Client: My target is the growth inhibitor PemK from the Rhizobium/Agrobacterium group: MNYPDPVPGLVIRFDYLWDIDHQKGLSTSNKERPCAIVLYTKATNKTLVVPISHSYPEPGQEDYSLEIPPEICAEICLDNDRNWVRVSEVNEFEWPSPELRPRPEDPSRVDYGMVPEAFFLEIRKRLADAVAQHRLGRTKR

My starting antibody Fv is: VH: QVQLVQSGAEVKKPGSSVKVSCKASGYTFTDYYISWVRQAPGQGLEWIGGIDPKSGETNYNAKFQGRVTITVDKSTTTAYMELSSLRSEDTAVYFCARGYDLNDPLAMGVWGQGTTVTVSS VL: DIQMTQSPSSLSASVGDRVTITCKASQSIGSNLAWYQQKPGKAPKFLIYAAFFRGSGVPDRFSGSGSGTDFTLTISSLQPEDFATYFCQQYYTYPLTFGQGTKLEIK

In silico complex, binder last:
């Protein structure tokens, strides 16, 4: 398997473990999903990702999600449905990891595309808010 | 309260060695990377090296490789930096600094007060 | 080694001004960039990590931006306590390296 360079803004297919499931003691995910890389540090080989989901945020949790505009979904080869980035939690792992999954359409790749810079900046701003409010969930894979 | 308290100022002759201590408190010592940084008079910041206190693994700036040794004592939660074969250009303020958090361990979130080392004949 | 070059080396500004300091890396560092404030005779004070995120207790007037090689620290409305020297630092790879500093002086 050829892995791309881990670059902030790159969307990858990943076995993301939700914070709530991690808190219940689960160590594995039951669903692969697109995730955007928000940080990679070569010195430590550490990667942070945020999950992308079709789930509309629960009432009172709208600030925890950022909807991806349809034109961006098309550009990064996501499906026809509405998609949200959950900006209240991350998974962290060393690149590459067993949780990276090949795309069904192209088994030689794990990546979809790059989130446009303006939208990536919005993701970063929402993460900064979550950190400042002590509400960022963090799961080590 | 997270705190890094360094040993006092040193005056040394060329060719000698200096060992600076950095006492950590207010957090779990083995969870955070410790870096050493120096600043010569009127100059910028220069990374010397660092250590992961849990494993004891060190990383050194090649400029200092062979002259610097960074260690920790887990029982006293203290980091040490020893610089040998001192020259006048080693005159500087020496800082220890702790990593910000487990995600960004090499961003320097907490700094010691600094230790002035003067090398003169 | 990754060279970090700050611009300008110094600048003069008045209380209330908007100030922009830039930092350029000699190769891509992603968002692995921190900013520090240092006053004479004092240790550096942590301001920004991951190019964007403010450290705890850092005022909202400080903001960071950029990725790859070009980064900016902005102070939106300069206060008297902001006159200091500012350093960027990459933590993408060893050795960790700092910019040469930008001295911000009162006009």
């Amino acid at each position: 398997m050829n892995y791309p360079d881990p670059v902030p803004g790159l969307v990858i297919r990943f076995d993301y473990l939700w914070d709530i499931d991690h808190q219940k003691g689960l160590s594995t995910s039951n669903k692969e999903r697109p995730c955007a890389i928000v940080l990679y540090t070569k010195a430590t080989n550490k990667t942070l990702v945020v999950p992308i989901s079709h789930s509309y945020p629960e009432p009172g949790q709208e600030d925890y999600s950022l909807e991806i505009p349809p034109e961006i979904c098309a550009e990064i080869c996501l499906d026809n449905d509405r998609n949200w980035v959950r900006v209240s939690e991350v998974n962290e792992f060393e690149w590459p990891s067993p949780e990276l999954r090949p795309r069904p359409e192209d088994p030689s790749r794990v990546d979809y595309g790059m989130v446009p810079e303006a939208f990536f900046l919005e993701i970063r701003k929402r993460l900064a808010d979550a950190v400042a409010q002590h509400r960022l969930g963090r799961t080590k894979r | 309260q997270v705190q890094l308290v360094q040993s006092g100022a040193e005056v040394k002759k060329p060719g000698s060695s200096v060992k600076v201590s950095c006492k950590a408190s207010g957090y779990t010592f083995t969870d955070y990377y410790i870096s050493w940084v120096r600043q010569a008079p009127g100059q910028g910041l220069e990374w010397i090296g660092g250590i992961d206190p849990k494993s004891g693994e060190t990383n050194y700036n090649a400029k200092f490789q062979g002259r610097v040794t960074i260690t920790v004592d887990k029982s006293t939660t203290t980091a040490y930096m020893e610089l040998s074969s001192l020259r006048s250009e080693d005159t500087a303020v020496y800082f220890c600094a702790r990593g910000y958090d487990l995600n960004d361990p090499l961003a320097m979130g907490v700094w010691g007060q600094g230790t002035t080392v003067t090398v003169s004949s | 080694d990754i060279q970090m070059t700050q611009s300008p080396s110094s600048l003069s500004a008045s209380v209330g001004d908007r100030v922009t300091i830039t930092c350029k890396a000699s190769q891509s560092i992603g968002s692995n960039l921190a900013w520090y404030q240092q006053k004479p005779g004092k240790a550096p004070k942590f301001l920004i990590y991951a190019a964007f995120f403010r450290g705890s207790g850092v005022p909202d007037r400080f903001s960071g931006s950029g990725s790859g090689t070009d980064f900016t620290l902005t102070i939106s409305s300069l206060q008297p306590e902001d006159f200091a020297t500012y350093f960027c630092q990459q933590y993408y790879t060893y050795p960790l390296t700092f910019g040469q500093g930008t001295k911000l002086e009162i006009k």

Where do they meet?

Consultant: Around target residues Leu39 to Leu48, Arg138 and the helix bearing Arg124 to Ala128. All complexes here are modelled, and all outcomes are predictions rather than measurements. Numbering is sequential along each chain. Binder residues carry VH or VL; unlabelled ones are the target's.

Client: What does VL Asn32Gly/Phe52Pro do?

Consultant: VL Asn32 hydrogen-bonds to Thr41 and the Tyr40 backbone, while VL Phe52 rests against Leu121 and Arg124. The design underperforms in silico. No reliable pose emerges; glycine cannot supply those side-chain bonds, and proline may distort CDR-L2.

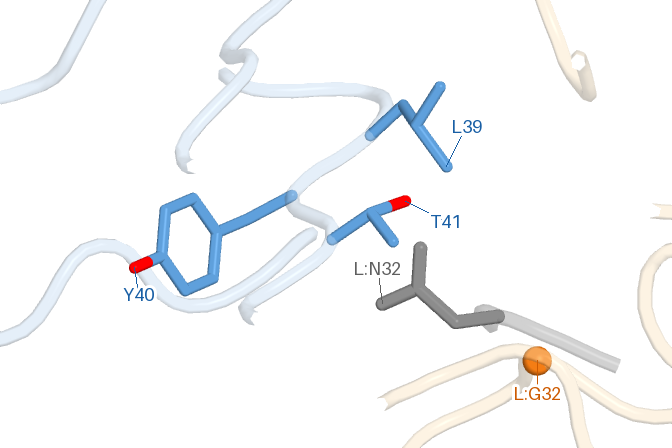
VL Asn32Gly beside Tyr40 and Thr41, with the old side chain gray, the new orange and target residues blue. Throughout, dashed lines are the polar contacts of just the one model drawn; some don't hold up in repeat predictions, and the text doesn't count them.

Client: And VH Asn103Glu with VL Asn32Gln/Phe52Leu?

Consultant: Besides those VL positions, this changes VH Asn103, which touches Leu48 and Arg138. Predicted affinity falls sharply. The pose is uncertain, but a charge beside hydrophobic Leu48 could be costly.

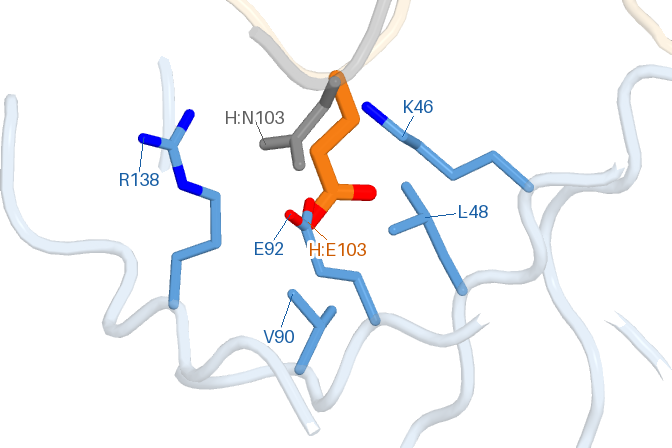
VH Asn103Glu overlaid on the earlier pose, near Leu48 and Arg138.

Client: What about VL Ser31Tyr/Asn32Tyr/Tyr92Gln?

Consultant: VL Ser31 grazes Pro8 and Leu39, VL Asn32 bonds to Tyr40 and Thr41, and VL Tyr92 lies against Tyr40 and Lys42, bonding backbone to backbone with Lys42 and Ala43. The modelled interaction gets much weaker. No pose is dependable; two new rings may crowd CDR-L1.

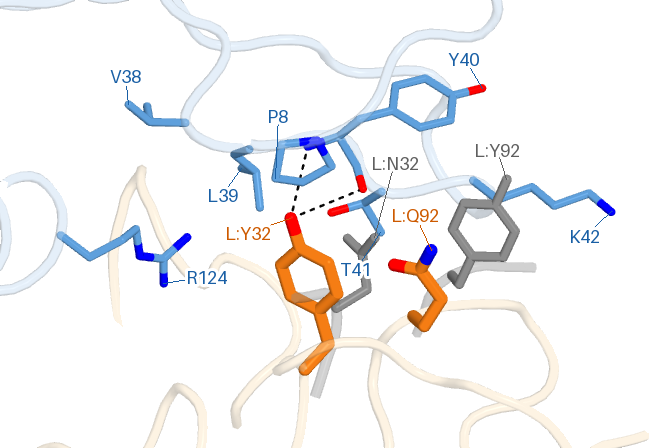
VL Asn32Tyr/Tyr92Gln near Tyr40, Thr41 and Lys42.

Client: VL Phe53Ile/Tyr92Arg?

Consultant: VL Phe53 covers Arg124, Leu127 and Ala128, and VL Tyr92 adjoins Lys42. This design is far inferior by the score. Its placement is unresolved, though arginine might repel Lys42.

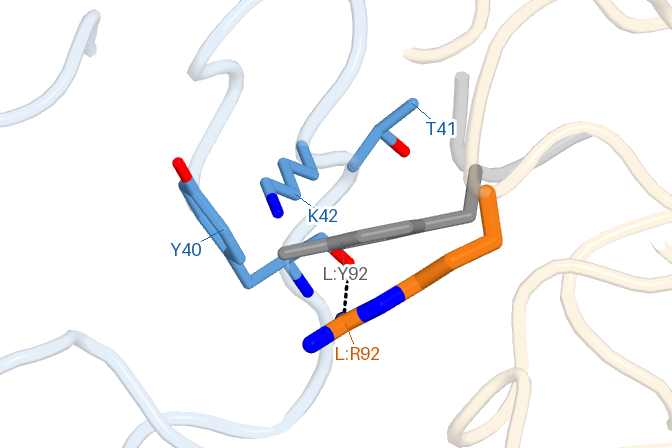
VL Tyr92Arg beside Tyr40 and Lys42.

Client: How does VH Leu102Thr/Leu106Met fare?

Consultant: In CDR-H3, the VH Leu102 backbone bonds to Lys46, and VH Leu106 touches Thr44. Predicted affinity is about unchanged, so the start remains the incumbent. Threonine bonds to Lys140, perhaps offsetting lost contacts at Thr44 and Leu48.

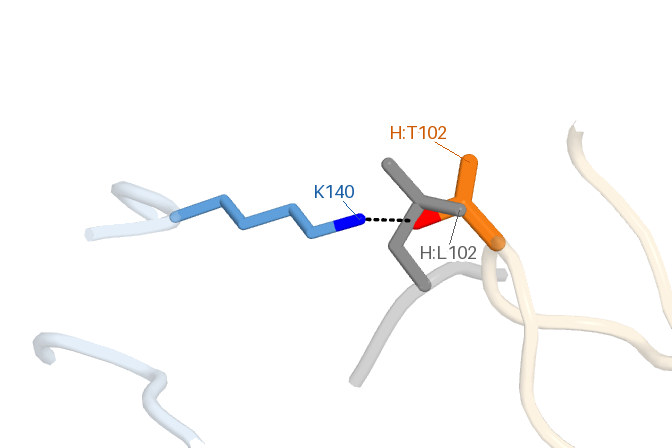
VH Leu102Thr near Lys140, with the old binder overlaid on the new pose.

Client: VH Asp104Arg/Pro105Leu with VL Thr93Leu?

Consultant: The originals only brush the target: VH Asp104 at Leu39, VH Pro105 at Thr44, VL Thr93 at Lys42 and Ala43. The swaps are predicted to destabilize the complex greatly. Without a trustworthy pose, repulsion between arginine and this basic surface is only a guess.

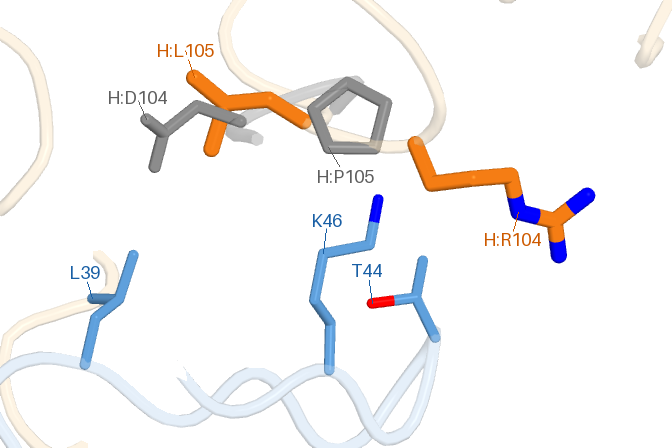
VH Asp104Arg/Pro105Leu overlaid on the earlier pose, near Leu39, Thr44 and Lys46.

Client: VL Asn32Leu/Tyr92Lys?

Consultant: Both original residues hydrogen-bond to the stretch from Tyr40 to Ala43. The design underperforms badly in silico. It finds no convincing pose, plausibly because leucine lacks the bonding amide and lysine brings like charge near Lys42.

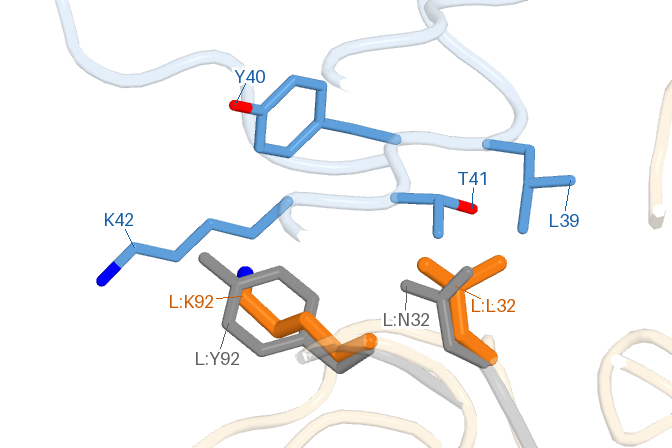
VL Asn32Leu/Tyr92Lys overlaid on the earlier pose, near Tyr40 to Lys42.

Client: VH Leu102Ile with VL Phe53Ser?

Consultant: VH Leu102 bonds to Lys46 through its backbone, and VL Phe53 lies on the helix. The modelled interaction stays about level. Isoleucine meets Arg138, while serine only skims Arg124 and Ala128. Either the ring is dispensable or the swaps compensate.

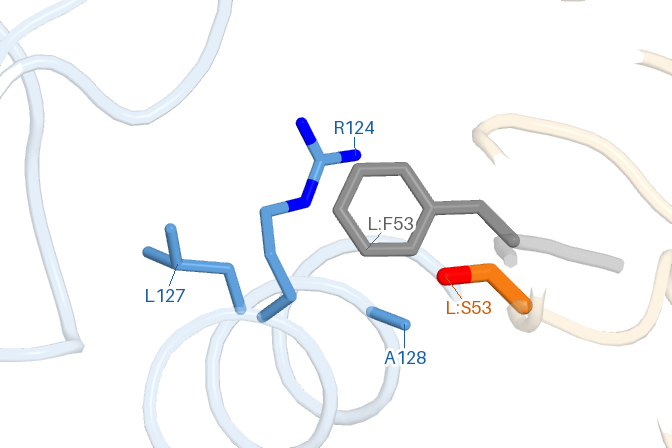
VL Phe53Ser facing Arg124, Leu127 and Ala128.

Client: What about VH Pro105Glu?

Consultant: The proline just grazes Thr44. Predicted affinity rises sharply, making this the incumbent. Glutamate forms a salt bridge with Lys46, the likely reason. VH Asn103 also gains a hydrogen bond to Arg138, while VL Phe52 loses its packing against Arg124.

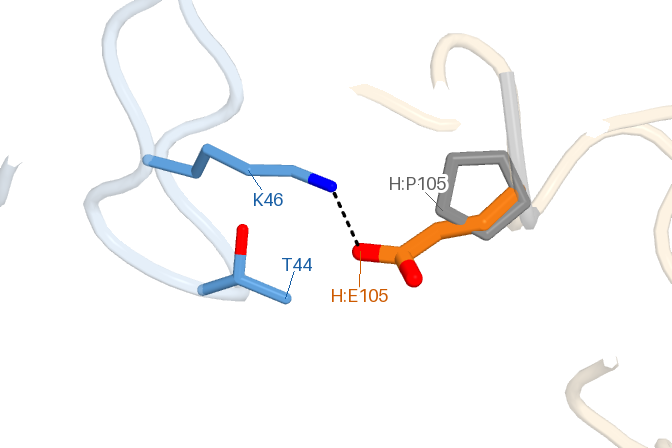
VH Pro105Glu near Thr44 and Lys46, with the old binder overlaid on the new pose.

Client: And VH Asn103Phe/Asp104Ala?

Consultant: In the incumbent, VH Asn103 touches Leu48 and bonds to Arg138, and VH Asp104 forms a salt bridge with Arg124. The pair is predicted to stabilize the complex and is carried forward. The pose shifts, with phenylalanine nestling among Leu39, Leu48, Val131 and Leu136. Covering that hydrophobic patch may outweigh the lost bridge. VH Glu105 also gains a bridge to Arg138, though it nears the like-charged Glu92.

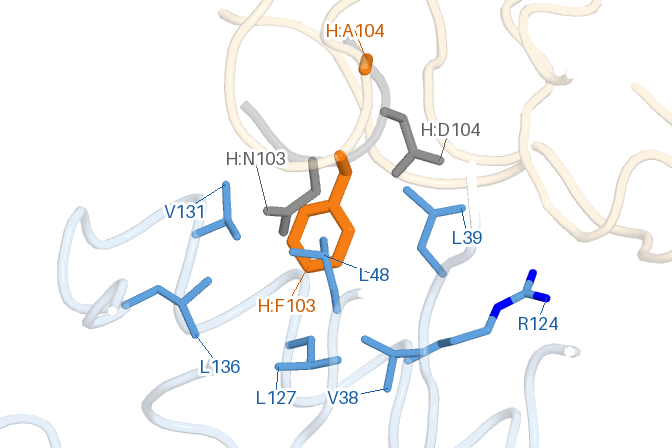
VH Asn103Phe/Asp104Ala among Leu39, Leu48, Arg124, Val131 and Leu136.

Client: VH Leu102Trp with VL Phe52Gln?

Consultant: VH Leu102 now contacts Leu48 and Arg138; VL Phe52 contacts Arg124, Lys125 and Ala128. The design is inferior by the score. Tryptophan adds contacts with Lys46, Val90 and Leu136, and glutamine bonds to Arg124. However, VH Phe103 loses Leu39 and Val131, and VH Glu105 loses Arg138, so the bulk may displace its neighbours.

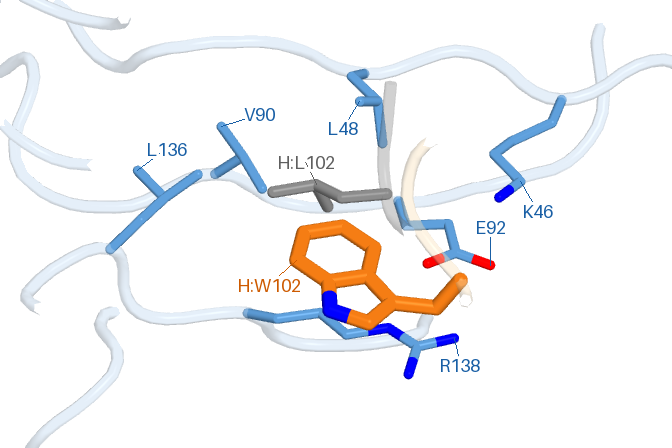
VH Leu102Trp near Leu48, Val90, Leu136 and Arg138.

Client: VH Phe103His/Glu105Asp with VL Phe53Tyr?

Consultant: VH Phe103 occupies the hydrophobic patch, VH Glu105 pairs with Lys46 and Arg138, and VL Phe53 touches Leu127 and Ala128. Predicted affinity falls steeply. Tyrosine keeps those contacts, but histidine retains only Leu39 and Leu48, and aspartate only Lys46. The more polar ring and shorter acid are the likelier causes.

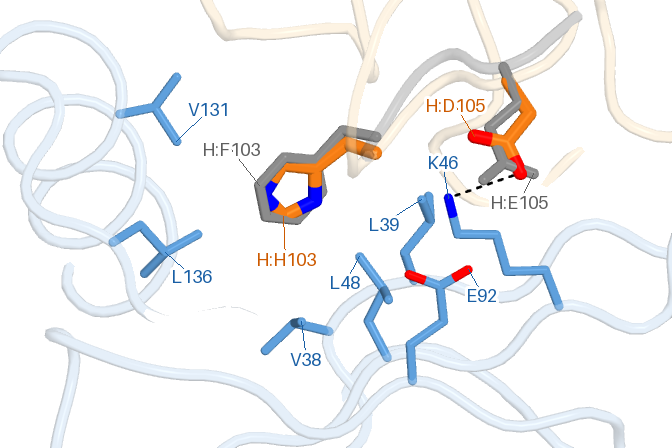
VH Phe103His/Glu105Asp near Leu39, Lys46 and Leu48.

Client: VH Asp101Glu with VL Tyr92His?

Consultant: VH Asp101 pairs with Arg138, and VL Tyr92 engages Tyr40, Lys42 and Ala43. The design roughly ties in silico, and the incumbent stays. Glutamate loses the bridge and VL Asn32 loses Thr41, but histidine keeps the backbone bonds and touches Thr41, possibly compensating.

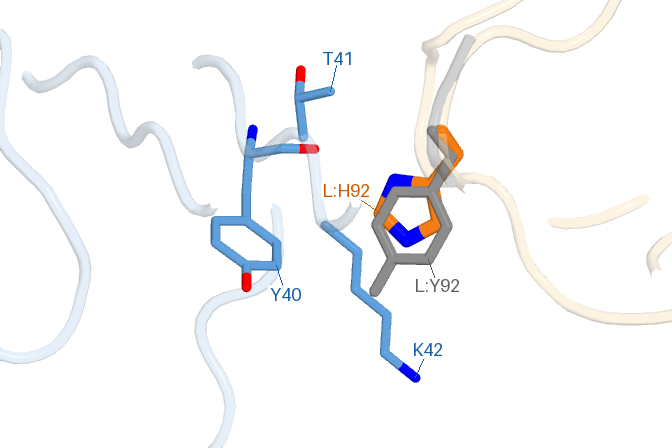
VL Tyr92His beside Tyr40, Thr41 and Lys42.

Client: VH Phe103Ser with VL Tyr92Arg/Thr93Pro?

Consultant: VH Phe103 sits on the hydrophobic patch, and both VL residues touch Lys42. The modelled interaction gets far weaker. No clear pose results. Serine is probably too small and polar for the patch, though either CDR-L3 swap could contribute.

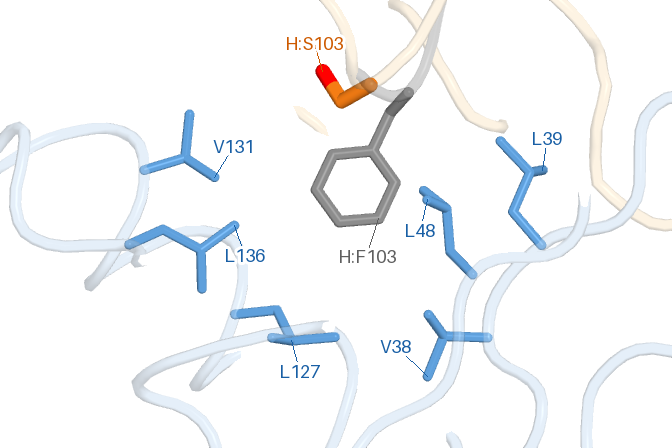
VH Phe103Ser overlaid on the earlier pose, near Leu39, Leu48 and Val131.

Client: VL Gly30Leu?

Consultant: The glycine scarcely reaches Pro8. Predicted affinity holds about steady, and the swap is not kept. Leucine leans on Pro8 and Tyr40; the contacts don't explain why this brings no benefit.

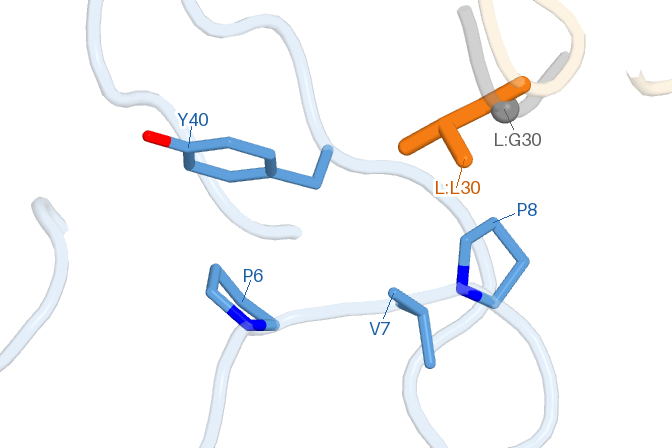
VL Gly30Leu beside Pro8 and Tyr40.

Client: VH Leu102Ser with VL Phe53Leu/Tyr92Asn?

Consultant: VH Leu102 touches Leu48 and Arg138, VL Phe53 touches Leu127 and Ala128, and VL Tyr92 engages Tyr40, Lys42 and Ala43. The design outperforms the incumbent in silico and replaces it. In a shifted pose, serine bonds to Glu92 and, through its backbone, Lys46. Leucine meets Ala128 and Val131, and asparagine bonds to the Lys42 and Ala43 backbones. VH Phe103 trades Val131 and Leu136 for Lys46, Thr47 and a backbone bond to Glu92. The added hydrogen bonds may explain the gain, but no swap is isolated.

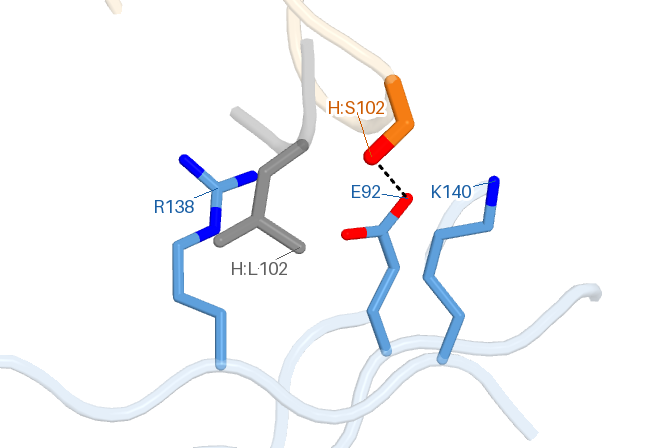
VH Leu102Ser near Glu92, Arg138 and Lys140, with the old binder overlaid on the new pose.

Client: Which design ranks highest overall?

Consultant: The one carrying VH Leu102Ser/Asn103Phe/Asp104Ala/Pro105Glu and VL Phe53Leu/Tyr92Asn, far superior to the start by the score: VH: QVQLVQSGAEVKKPGSSVKVSCKASGYTFTDYYISWVRQAPGQGLEWIGGIDPKSGETNYNAKFQGRVTITVDKSTTTAYMELSSLRSEDTAVYFCARGYDSFAELAMGVWGQGTTVTVSS VL: DIQMTQSPSSLSASVGDRVTITCKASQSIGSNLAWYQQKPGKAPKFLIYAAFLRGSGVPDRFSGSGSGTDFTLTISSLQPEDFATYFCQQYNTYPLTFGQGTKLEIK

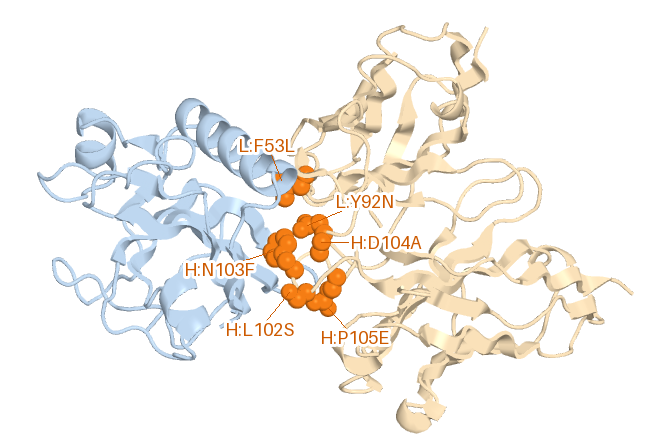
The final complex, with the target pale blue, the binder pale orange and side chains differing from the start as orange spheres.

Client: So what does this target want?

Consultant: The predictions most clearly favor glutamate at VH 105, paired with Lys46. They also favor phenylalanine at VH 103 against Leu39 and Leu48, although that swap never appears alone. VH 102 accepts small polar or aliphatic side chains. VL 92 accepts tyrosine, histidine or asparagine, each bonding to the Lys42 and Ala43 backbones, and VL 53 is fairly tolerant.

They favor keeping VL Asn32 for its bonds to Tyr40 and Thr41, and VL Phe52 against the helix. On the less certain evidence of combined swaps, they argue against positive charge at VL 92 or VH 104, tryptophan at VH 102, and polar replacements for VH Phe103.